# Changing a nanobody against cytidylate kinase

The target was cytidylate kinase from Hungatella hathewayi.

Target sequence: MERAITISREFGSGGRELGVRLAESLGIPFYDKELISMAAEESDMPEDAFLHYDENMPLIKDPLDRHFYSPFSSIYQVPMSDQIFLAQSRVIRKLAEQGPCVIVGRCADMVLENSVNLFIYAKMKDRIRRMNSLETGVDPVKMESRIREVDRKRKDYYQYYTGNEWGKAQNYHLSLESGLVGVDGCLKAVLAYLESVQ

Starting nanobody, numbered sequentially rather than by an antibody scheme: DVQLVESGGGVVQPGGSLRLSCVASGYTSPIELTGWYRQAPGKEREKVAHIISERIINYADSAKGRFTISRDESKNTVYLQMNSLRPEDTAAYYCRAIFDTPGESYWGQGTLVTVSS

This is the structural model for those sequences.
């Protein structure tokens, strides 16, 4: 297996956990939060800016992204959100060139030209149940609202940069519902799929 | 010095077409992102279309199906073909380039597009 594997996922679907287990099973690196630190180091930008804009669509009124007309081109009007996306994309490409790996989110399926692209989803009730077991004390009504907000941000970010519909089956090689079979069942399905990939 | 110069704006009737051009000069590293943005009077600047890594193209919902972004590397030029223009497309249009060199982002001075009958 010489290709990177990308995992896009609904919040609370277990997609990140699948990615960790898949990387372990294949004996290859796993990247998620590490992309933030690597991109910050490579771009000489503060890590806090990356955390703010990681998988968030640019806000035009955000002071870091404000623009105005000038009679001359400005070389220092830098929209932080686009710079952060591009810095992460450069890291993603570099990591995929070093060998097979698993990369979570951040439009890696579009940034990479030759990856195996997965989408992991689940019913809302299963996602609430999973997240409540991980984050005790959260009101279930507030958990659903949080799940919807995270999904909306991921959808908006993906669509803003790539132009593709987030989660549309035709945009991925394999889309798996995790509520029925669990992360373990999804892992078996992915491994079987990968056996057929050239 | 890096310069981006837009042209092709003007006054056009609804349903009409315009082709905007943005000529880039004075750069030595590859362009990682290029695109067109617009700002209508009293509104915030917004993305119209962009090209990332010469292959990832996206349009704002308001532009899909009517506008086409393209790049001619031999002329260092980025185009925006605007068809089926509407009065709400009236704005100053700006081109932008972000280079592979970290921290390097530039804007053109803008070209005015007015769509009115």
């Amino acid at each position: 297996m010489e290709r990177a594997i990308t995992i896009s996922r609904e919040f609370g679907s277990g997609g990140r956990e699948l990615g960790v287990r898949l990387a372990e099973s294949l004996g290859i690196p796993f990247y998620d939060k590490e992309l933030i630190s690597m991109a910050a180091e490579e771009s000489d930008m503060p890590e806090d800016a990356f955390l703010h804009y990681d998988e968030n669509m640019p806000l035009i009124k955000d002071p870091l992204d404000r623009h105005f007309y000038s009679p001359f081109s400005s070389i220092y009007q830098v929209p932080m959100s686009d710079q952060i996306f591009l810095a992460q994309s450069r890291v993603i490409r570099k990591l995929a060139e070093q060998g097979p790996c698993v990369i979570v989110g951040r439009c890696a399926d579009m940034v990479l030209e030759n990856s195996v692209n997965l989408f992991i989803y689940a019913k809302m009730k299963d996602r609430i149940r999973r997240m409540n077991s991980l984050e005790t004390g959260v009101d279930p009504v507030k958990m659903e609202s949080r799940i919807r907000e995270v999904d909306r941000k991921r959808k908006d970010y993906y669509q803003y940069y790539t132009g593709n519909e987030w989660g549309k089956a035709q945009n991925y090689h394999l889309s798996l519902e995790s509520g029925l079979v669990g992360v373990d069942g999804c892992l078996k399905a992915v491994l079987a799929y990968l056996e057929s990939v050239q | 010095d890096v310069q981006l110069v837009e042209s092709g704006g003007g006054v056009v009737q609804p349903g009409g077409s315009l082709r905007l051009s943005c000529v880039a000069s004075g750069y030595t590293s590859p362009i990682e992102l290029t695109g067109w943005y617009r700002q209508a009077p009293g509104k915030e600047r917004e993305k119209v279309a962009h090209i990332i890594s010469e292959r990832i193209i996206n349009y704002a919902d308001s532009a899909k199906g009517r506008f086409t972004i393209s790049r001619d590397e031999s002329k260092n030029t980025v185009y925006l073909q605007m068809n089926s223009l509407r009065p709400e497309d009236t704005a100053a249009y700006y081109c932008r380039a972000i280079f592979d060199t970290p921290g390097e982002s530039y804007w053109g001075q803008g070209t005015l597009v007015t769509v009115s009958s």

All structures and binding effects described here were predicted by computation, not measured in a laboratory.

## T101K

Predicted binding was stronger with T101K. Neither the old threonine nor the new lysine at this CDR3 position touched the target consistently, so the contacts did not explain the gain. The mutant became the template, the best design so far and the basis for the next change.

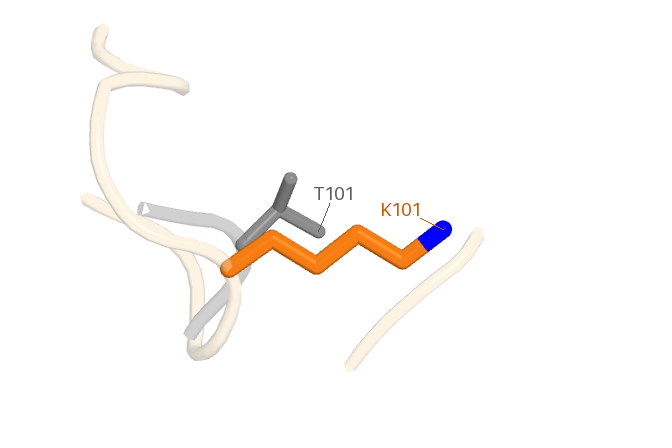
Close-up of T101K, with the old side chain gray and the new one orange; target residues are blue in these views, but none is near enough to appear here. These views use one predicted model apiece and draw its polar contacts as dashes; the text follows the consensus of the predictions, so the two can differ.

## I56N

I56N was predicted to diminish binding sharply. In the template, Ile56 of CDR2 packed against the target's Met110 and Thr162, whereas the mutant could not be placed on the target with confidence. Asparagine is close to isoleucine in size but polar, which suggested that this spot needed a hydrophobic side chain. Ile56 stayed.

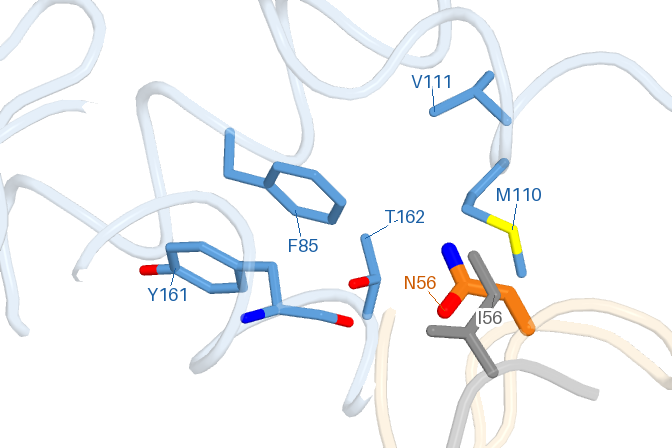
I56N beside target residues Phe85, Met110, Val111, Tyr161 and Thr162.

## N58L

The N58L mutant was a much poorer predicted binder and was discarded. Asn58 in CDR2 had hydrogen-bonded to the backbone of the target's Gln159 and Tyr160, at the end of a helix, and rested against Thr162 and Gly163. Leucine only packed on Tyr160.

The binder's Lys47 also lost its hold on Tyr160 while gaining a salt bridge to the target's Asp82, and other hydrogen bonds rearranged. A leucine side chain cannot hydrogen-bond, so the loss probably began with the missing amide.

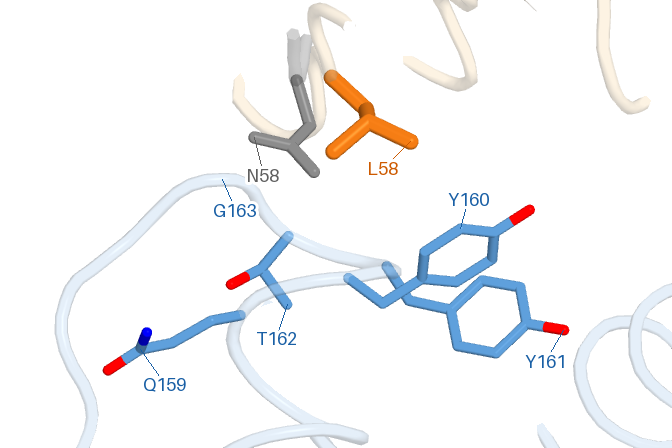
N58L with the target segment from Gln159 to Gly163.

## H50L

With H50L, predicted binding was far weaker. His50 in CDR2 had packed against the target's Tyr160 and Tyr161 and hydrogen-bonded to the backbone of Tyr161. The leucine mutant had no reliable modelled position on the target. Histidine offers both a flat ring and polar nitrogens, and a purely aliphatic group apparently could not stand in for them. The template kept His50.

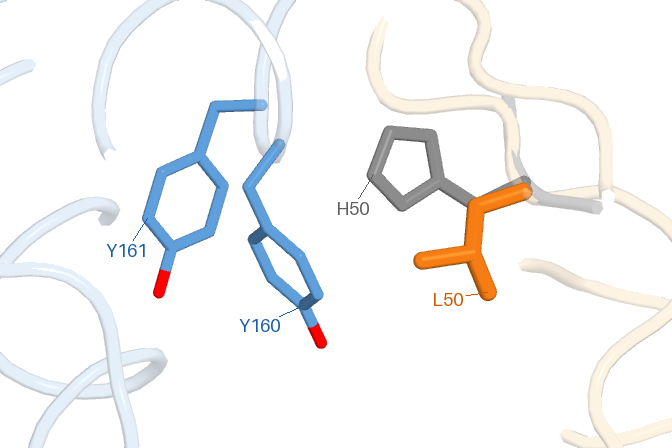
H50L next to the target's Tyr160 and Tyr161.

## I56G

I56G also made a far poorer predicted binder and was dropped. Glycine removed the side chain that had lain against the target's Met110 and Thr162, and no dependable binding arrangement emerged. The lost hydrophobic packing was a likely cause, perhaps compounded by a floppier CDR2 backbone.

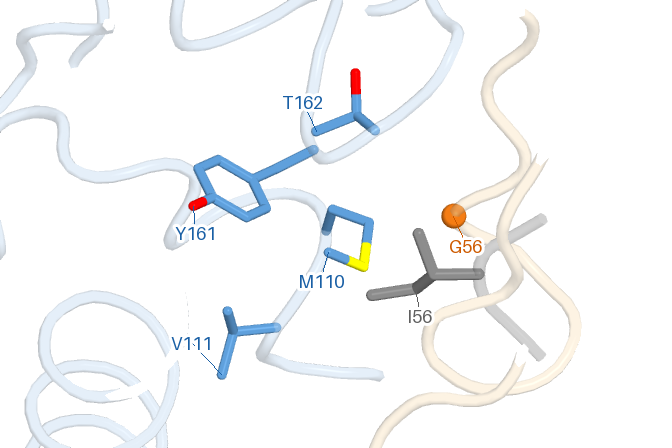
I56G with target residues Met110, Val111, Tyr161 and Thr162.

## I56W

Predicted binding fell steeply with I56W. Tryptophan kept isoleucine's contacts with the target's Met110 and Thr162 and also reached Val111. However, the binder's Arg55 lost its hydrogen bond to the backbone of target Val111, and Asn58 lost its bond to that of target Tyr160. The large, rigid ring probably crowded its neighbors out of position, costing more than the extra packing repaid. Isoleucine was retained.

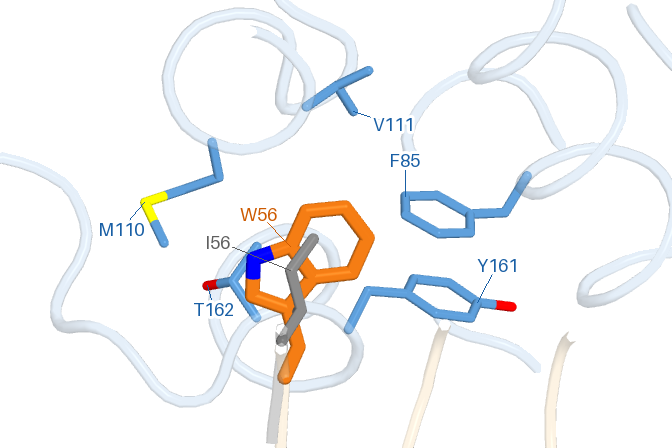
I56W among the target's Phe85, Met110, Val111, Tyr161 and Thr162.

## Y106W

Y106W left predicted binding essentially unchanged. Tyr106 in CDR3 had leaned on the target's Tyr76, while tryptophan made no lasting contact. That aromatic pairing therefore seemed to contribute little, and the template stayed as it was.

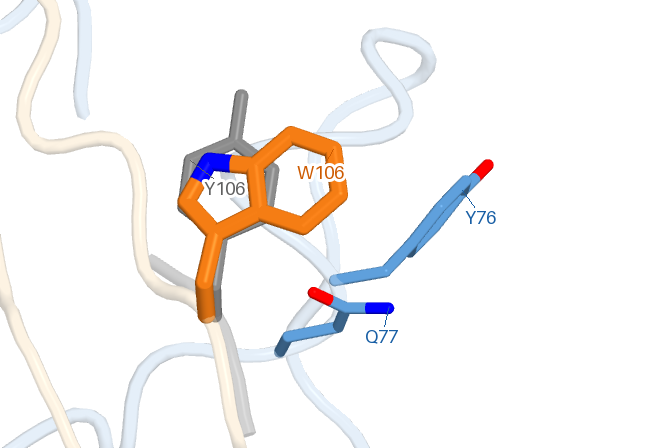
Y106W near the target's Tyr76 and Gln77.

## S105E

S105E was predicted to boost binding. Ser105 in CDR3 had touched the target's Val78, whereas the longer glutamate formed a hydrogen bond with Gln83. A carboxylate is a good acceptor for a glutamine amide, which may account for the gain, along with new packing of the binder's Leu33 on target Asp82. This mutant became the template, carrying T101K/S105E.

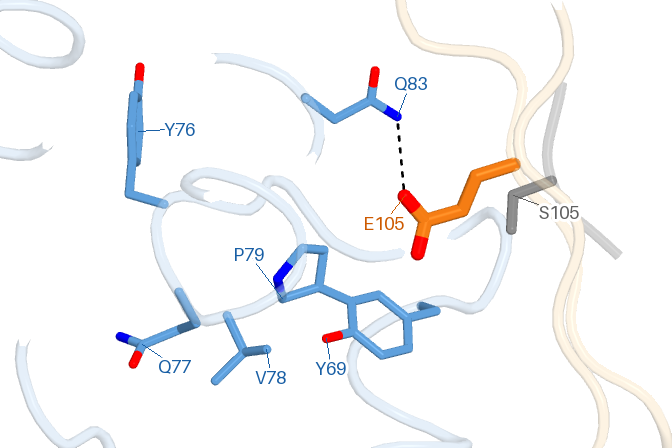
S105E with nearby target residues, including Tyr76, Val78, Pro79 and Gln83.

## E104L

The E104L mutant had much weaker predicted binding and was set aside. Glu104 in CDR3 had no regular partner on the target. Leucine found one in Ile75, but the nanobody shifted. Among its new contacts, the binder's Ile98 met target Val78 and Glu105 paired backbones with target Tyr76.

Meanwhile, the binder's Leu33 left the target's Asp82 and Leu86, and Pro102 left Ser43. The new hydrophobic contact may have drawn the nanobody into a less favorable fit overall.

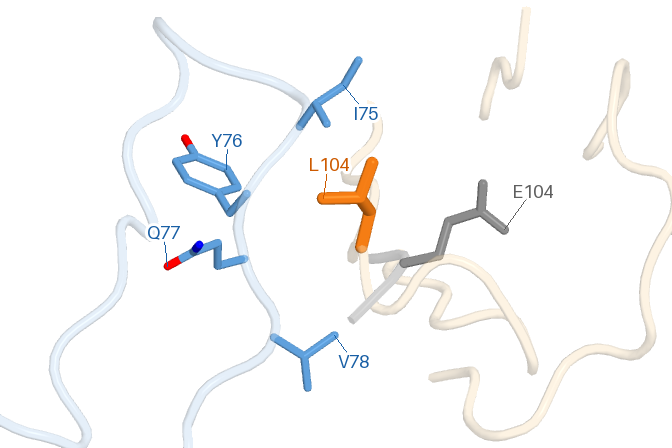
E104L alongside the target's Ile75, Tyr76, Gln77 and Val78.

## I56M

I56M gave a better predicted binder. Methionine preserved the packing on the target's Met110 and Thr162 and added Val111. The nanobody shifted here too: its His50 gained a hydrogen bond to the backbone of target Tyr160, and its Arg55 bonded to the backbone of target Asp109 and packed on Met110. In exchange, the binder's Leu33 lost its packing on Asp82 and Leu86, and Lys47 its hydrogen bond to Tyr160.

Methionine touched the same residues as tryptophan had, but its slender, flexible chain could presumably do so without crowding the surrounding hydrogen bonds. The template now carried I56M/T101K/S105E.

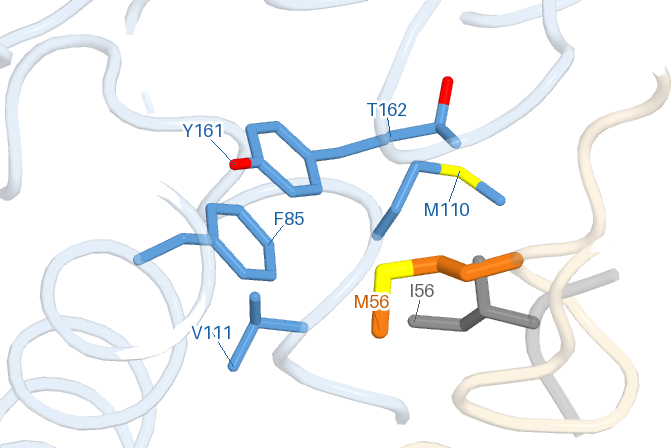
I56M set against target residues Phe85, Met110, Val111, Tyr161 and Thr162.

## D100N

Predicted binding was about the same with D100N. Asp100 in CDR3 had formed a salt bridge with the target's Arg90, which the neutral asparagine only grazed. The bridge seemed dispensable, perhaps because pairing charges barely repays the cost of taking them out of water. The change was not kept.

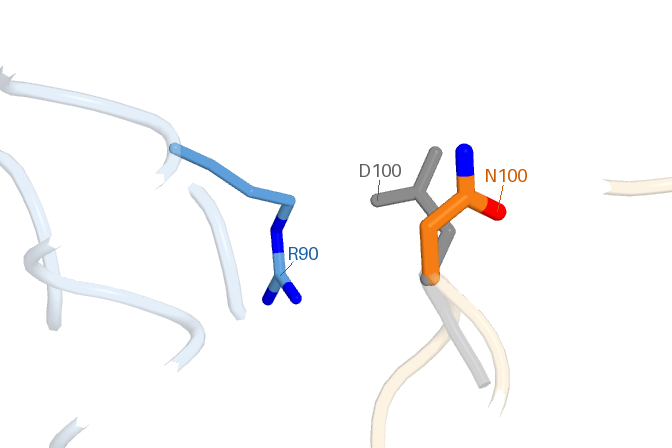
D100N facing the target's Arg90.

## D100S/G103N

Together, D100S/G103N made no appreciable difference to predicted binding. Serine gave up the salt bridge to the target's Arg90, while asparagine packed against target Gln83, which Gly103 had hardly reached. The binder's Glu105 also came to rest on target Tyr76. The two CDR3 changes could have been individually neutral or have offset each other, and neither was adopted from this mutant.

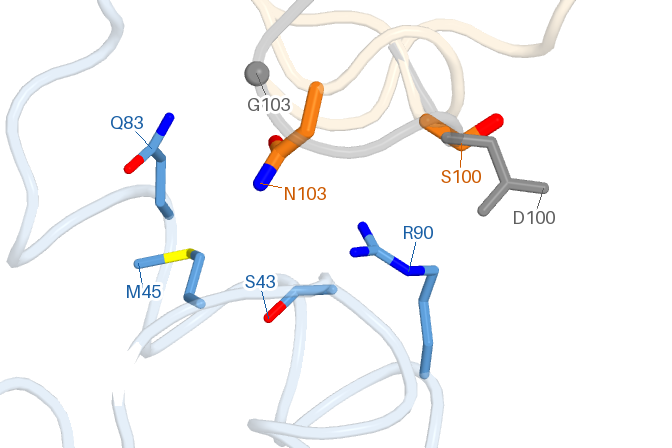
D100S/G103N with the target's Ser43, Met45, Gln83 and Arg90.

## I57P

I57P was predicted to diminish binding severely. The backbone of Ile57 in CDR2 had hydrogen-bonded to the backbone of the target's Thr162, but proline only brushed Thr162 and Gly163. The binder's His50 lost its hydrogen bond to target Tyr161, and Arg55 lost those to Asp109 and Asn164, although Glu105 bonded to Gln83.

Proline lacks a backbone NH and restricts the chain's shape, and either property could have unsettled this network. Ile57 remained.

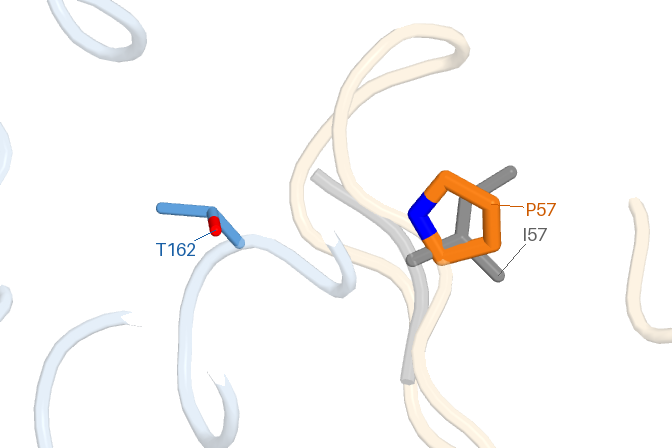
I57P beside the target's Thr162.

## P102T

The P102T mutant was a comparable predicted binder to the template, which it did not replace. Pro102 in CDR3 had packed on the target's Ser43, and threonine made no persistent contact. The backbone of the binder's Gly103 gained a hydrogen bond to target Gln83, possibly balancing that loss.

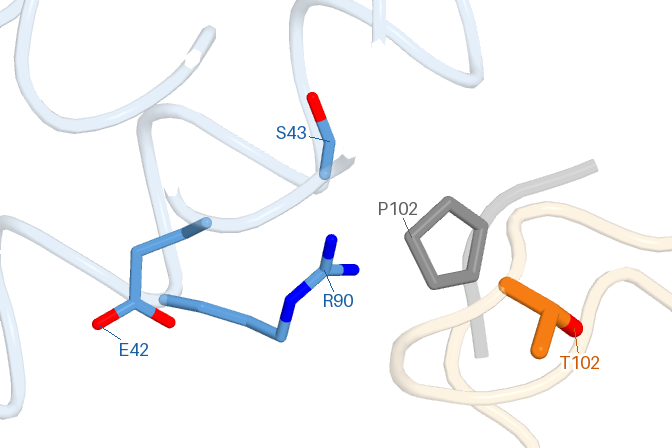
P102T near target residues Glu42, Ser43 and Arg90.

## L33M/D100S

Predicted binding was stronger with L33M/D100S. In CDR1, Leu33 had been only just touching the target's Leu86, whereas methionine packed on both Asp82 and Leu86. In CDR3, Ser100 replaced the salt bridge to target Arg90 with a hydrogen bond from its own backbone.

Methionine's longer reach plausibly restored packing that had been lost with I56M. Neither change was tested alone, however, so the gain belonged to the pair, and both entered the template.

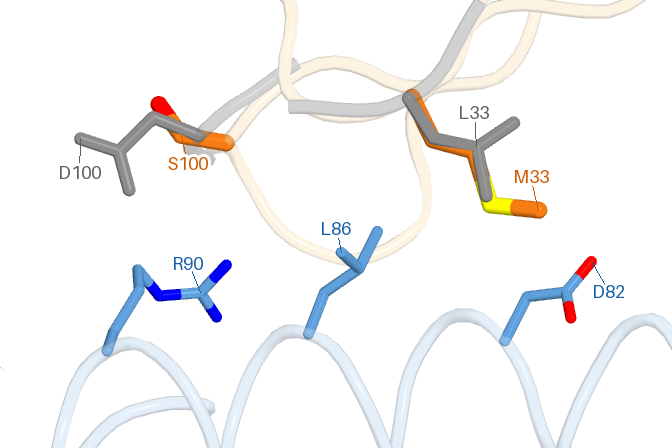
L33M/D100S with the target's Asp82, Leu86 and Arg90.

## M56N

M56N made predicted binding far weaker. Asparagine still touched the target's Met110 and Thr162 and even hydrogen-bonded to the Met110 backbone, but it no longer reached Val111. As with I56N, a polar amide appeared to be a poor substitute for hydrophobic packing, even with a hydrogen bond to offer. Met56 was kept.

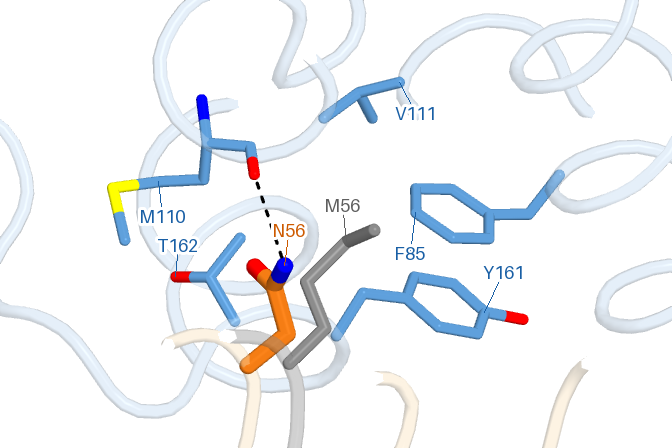
M56N amid the target's Phe85, Met110, Val111, Tyr161 and Thr162.

## E32D

E32D had little effect on predicted binding and was not carried forward. Glu32 in CDR1 had packed on the target's Leu86 and Arg90 and formed salt bridges with Arg90 and Arg93. The shorter aspartate kept the Leu86 contact and the Arg90 bridge but lost Arg93, and the binder's Arg55 lost its backbone hydrogen bond to target Asn164. The remaining charge pairing was apparently enough.

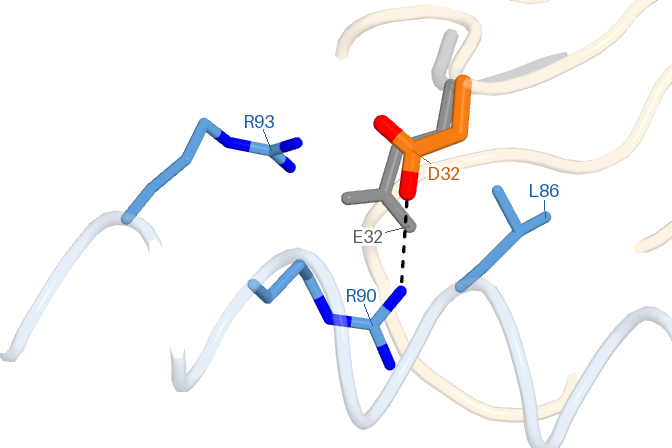
E32D with target residues Leu86, Arg90 and Arg93.

## The final design and what the predictions favored

The best design carried L33M/I56M/D100S/T101K/S105E. It was a far better predicted binder than the starting nanobody, and its interface was modelled with confidence.

Final sequence: DVQLVESGGGVVQPGGSLRLSCVASGYTSPIEMTGWYRQAPGKEREKVAHIISERMINYADSAKGRFTISRDESKNTVYLQMNSLRPEDTAAYYCRAIFSKPGEEYWGQGTLVTVSS

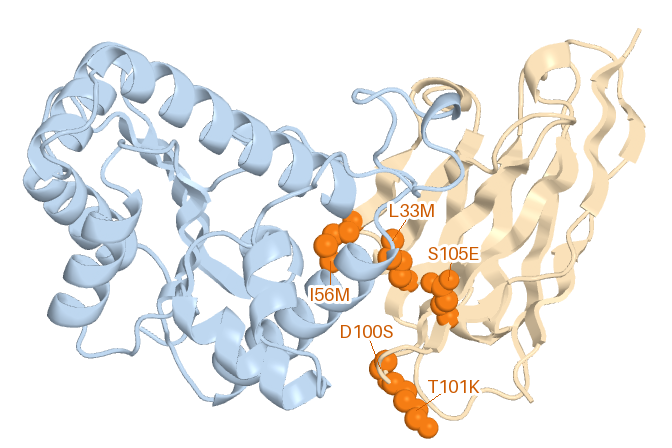
The whole final complex, with the target pale blue, the binder pale orange and the side chains that differ from the start as orange spheres.

Above all, the predictions favored a CDR2 that hydrogen-bonded to the target's backbone around Asp109 to Leu112 and Gln159 to Asn164. That meant a polar ring at binder position 50, an amide at 58 and a non-proline backbone at 57, supported by Arg55, which was never varied. Position 56 needed a medium-sized hydrophobic side chain against the target's Met110, Val111 and Thr162, with methionine preferred over isoleucine.

On the target helix running from Asp82 to Arg93, the favored design combined nonpolar packing with charge pairing. The binder's Met33, introduced together with Ser100, lay against Asp82 and Leu86, and either acidic residue at position 32 served to meet Arg90. Binder residues Ile52 on Phe85, Ile98 on Leu86 and Arg96 opposite Asp82 persisted but went untested. In CDR3, Lys101 and Glu105 were favored, although neither held a steady contact in the final model, while positions 100, 102 and 106 tolerated the substitutions tried.

The changes to avoid, according to the predictions, were leucine at binder positions 50, 58 or 104, proline at 57, and a tiny, polar or very bulky residue at 56. Added hydrophobic contact was a poor bargain when it came at the expense of CDR2's hydrogen bonds to the target backbone.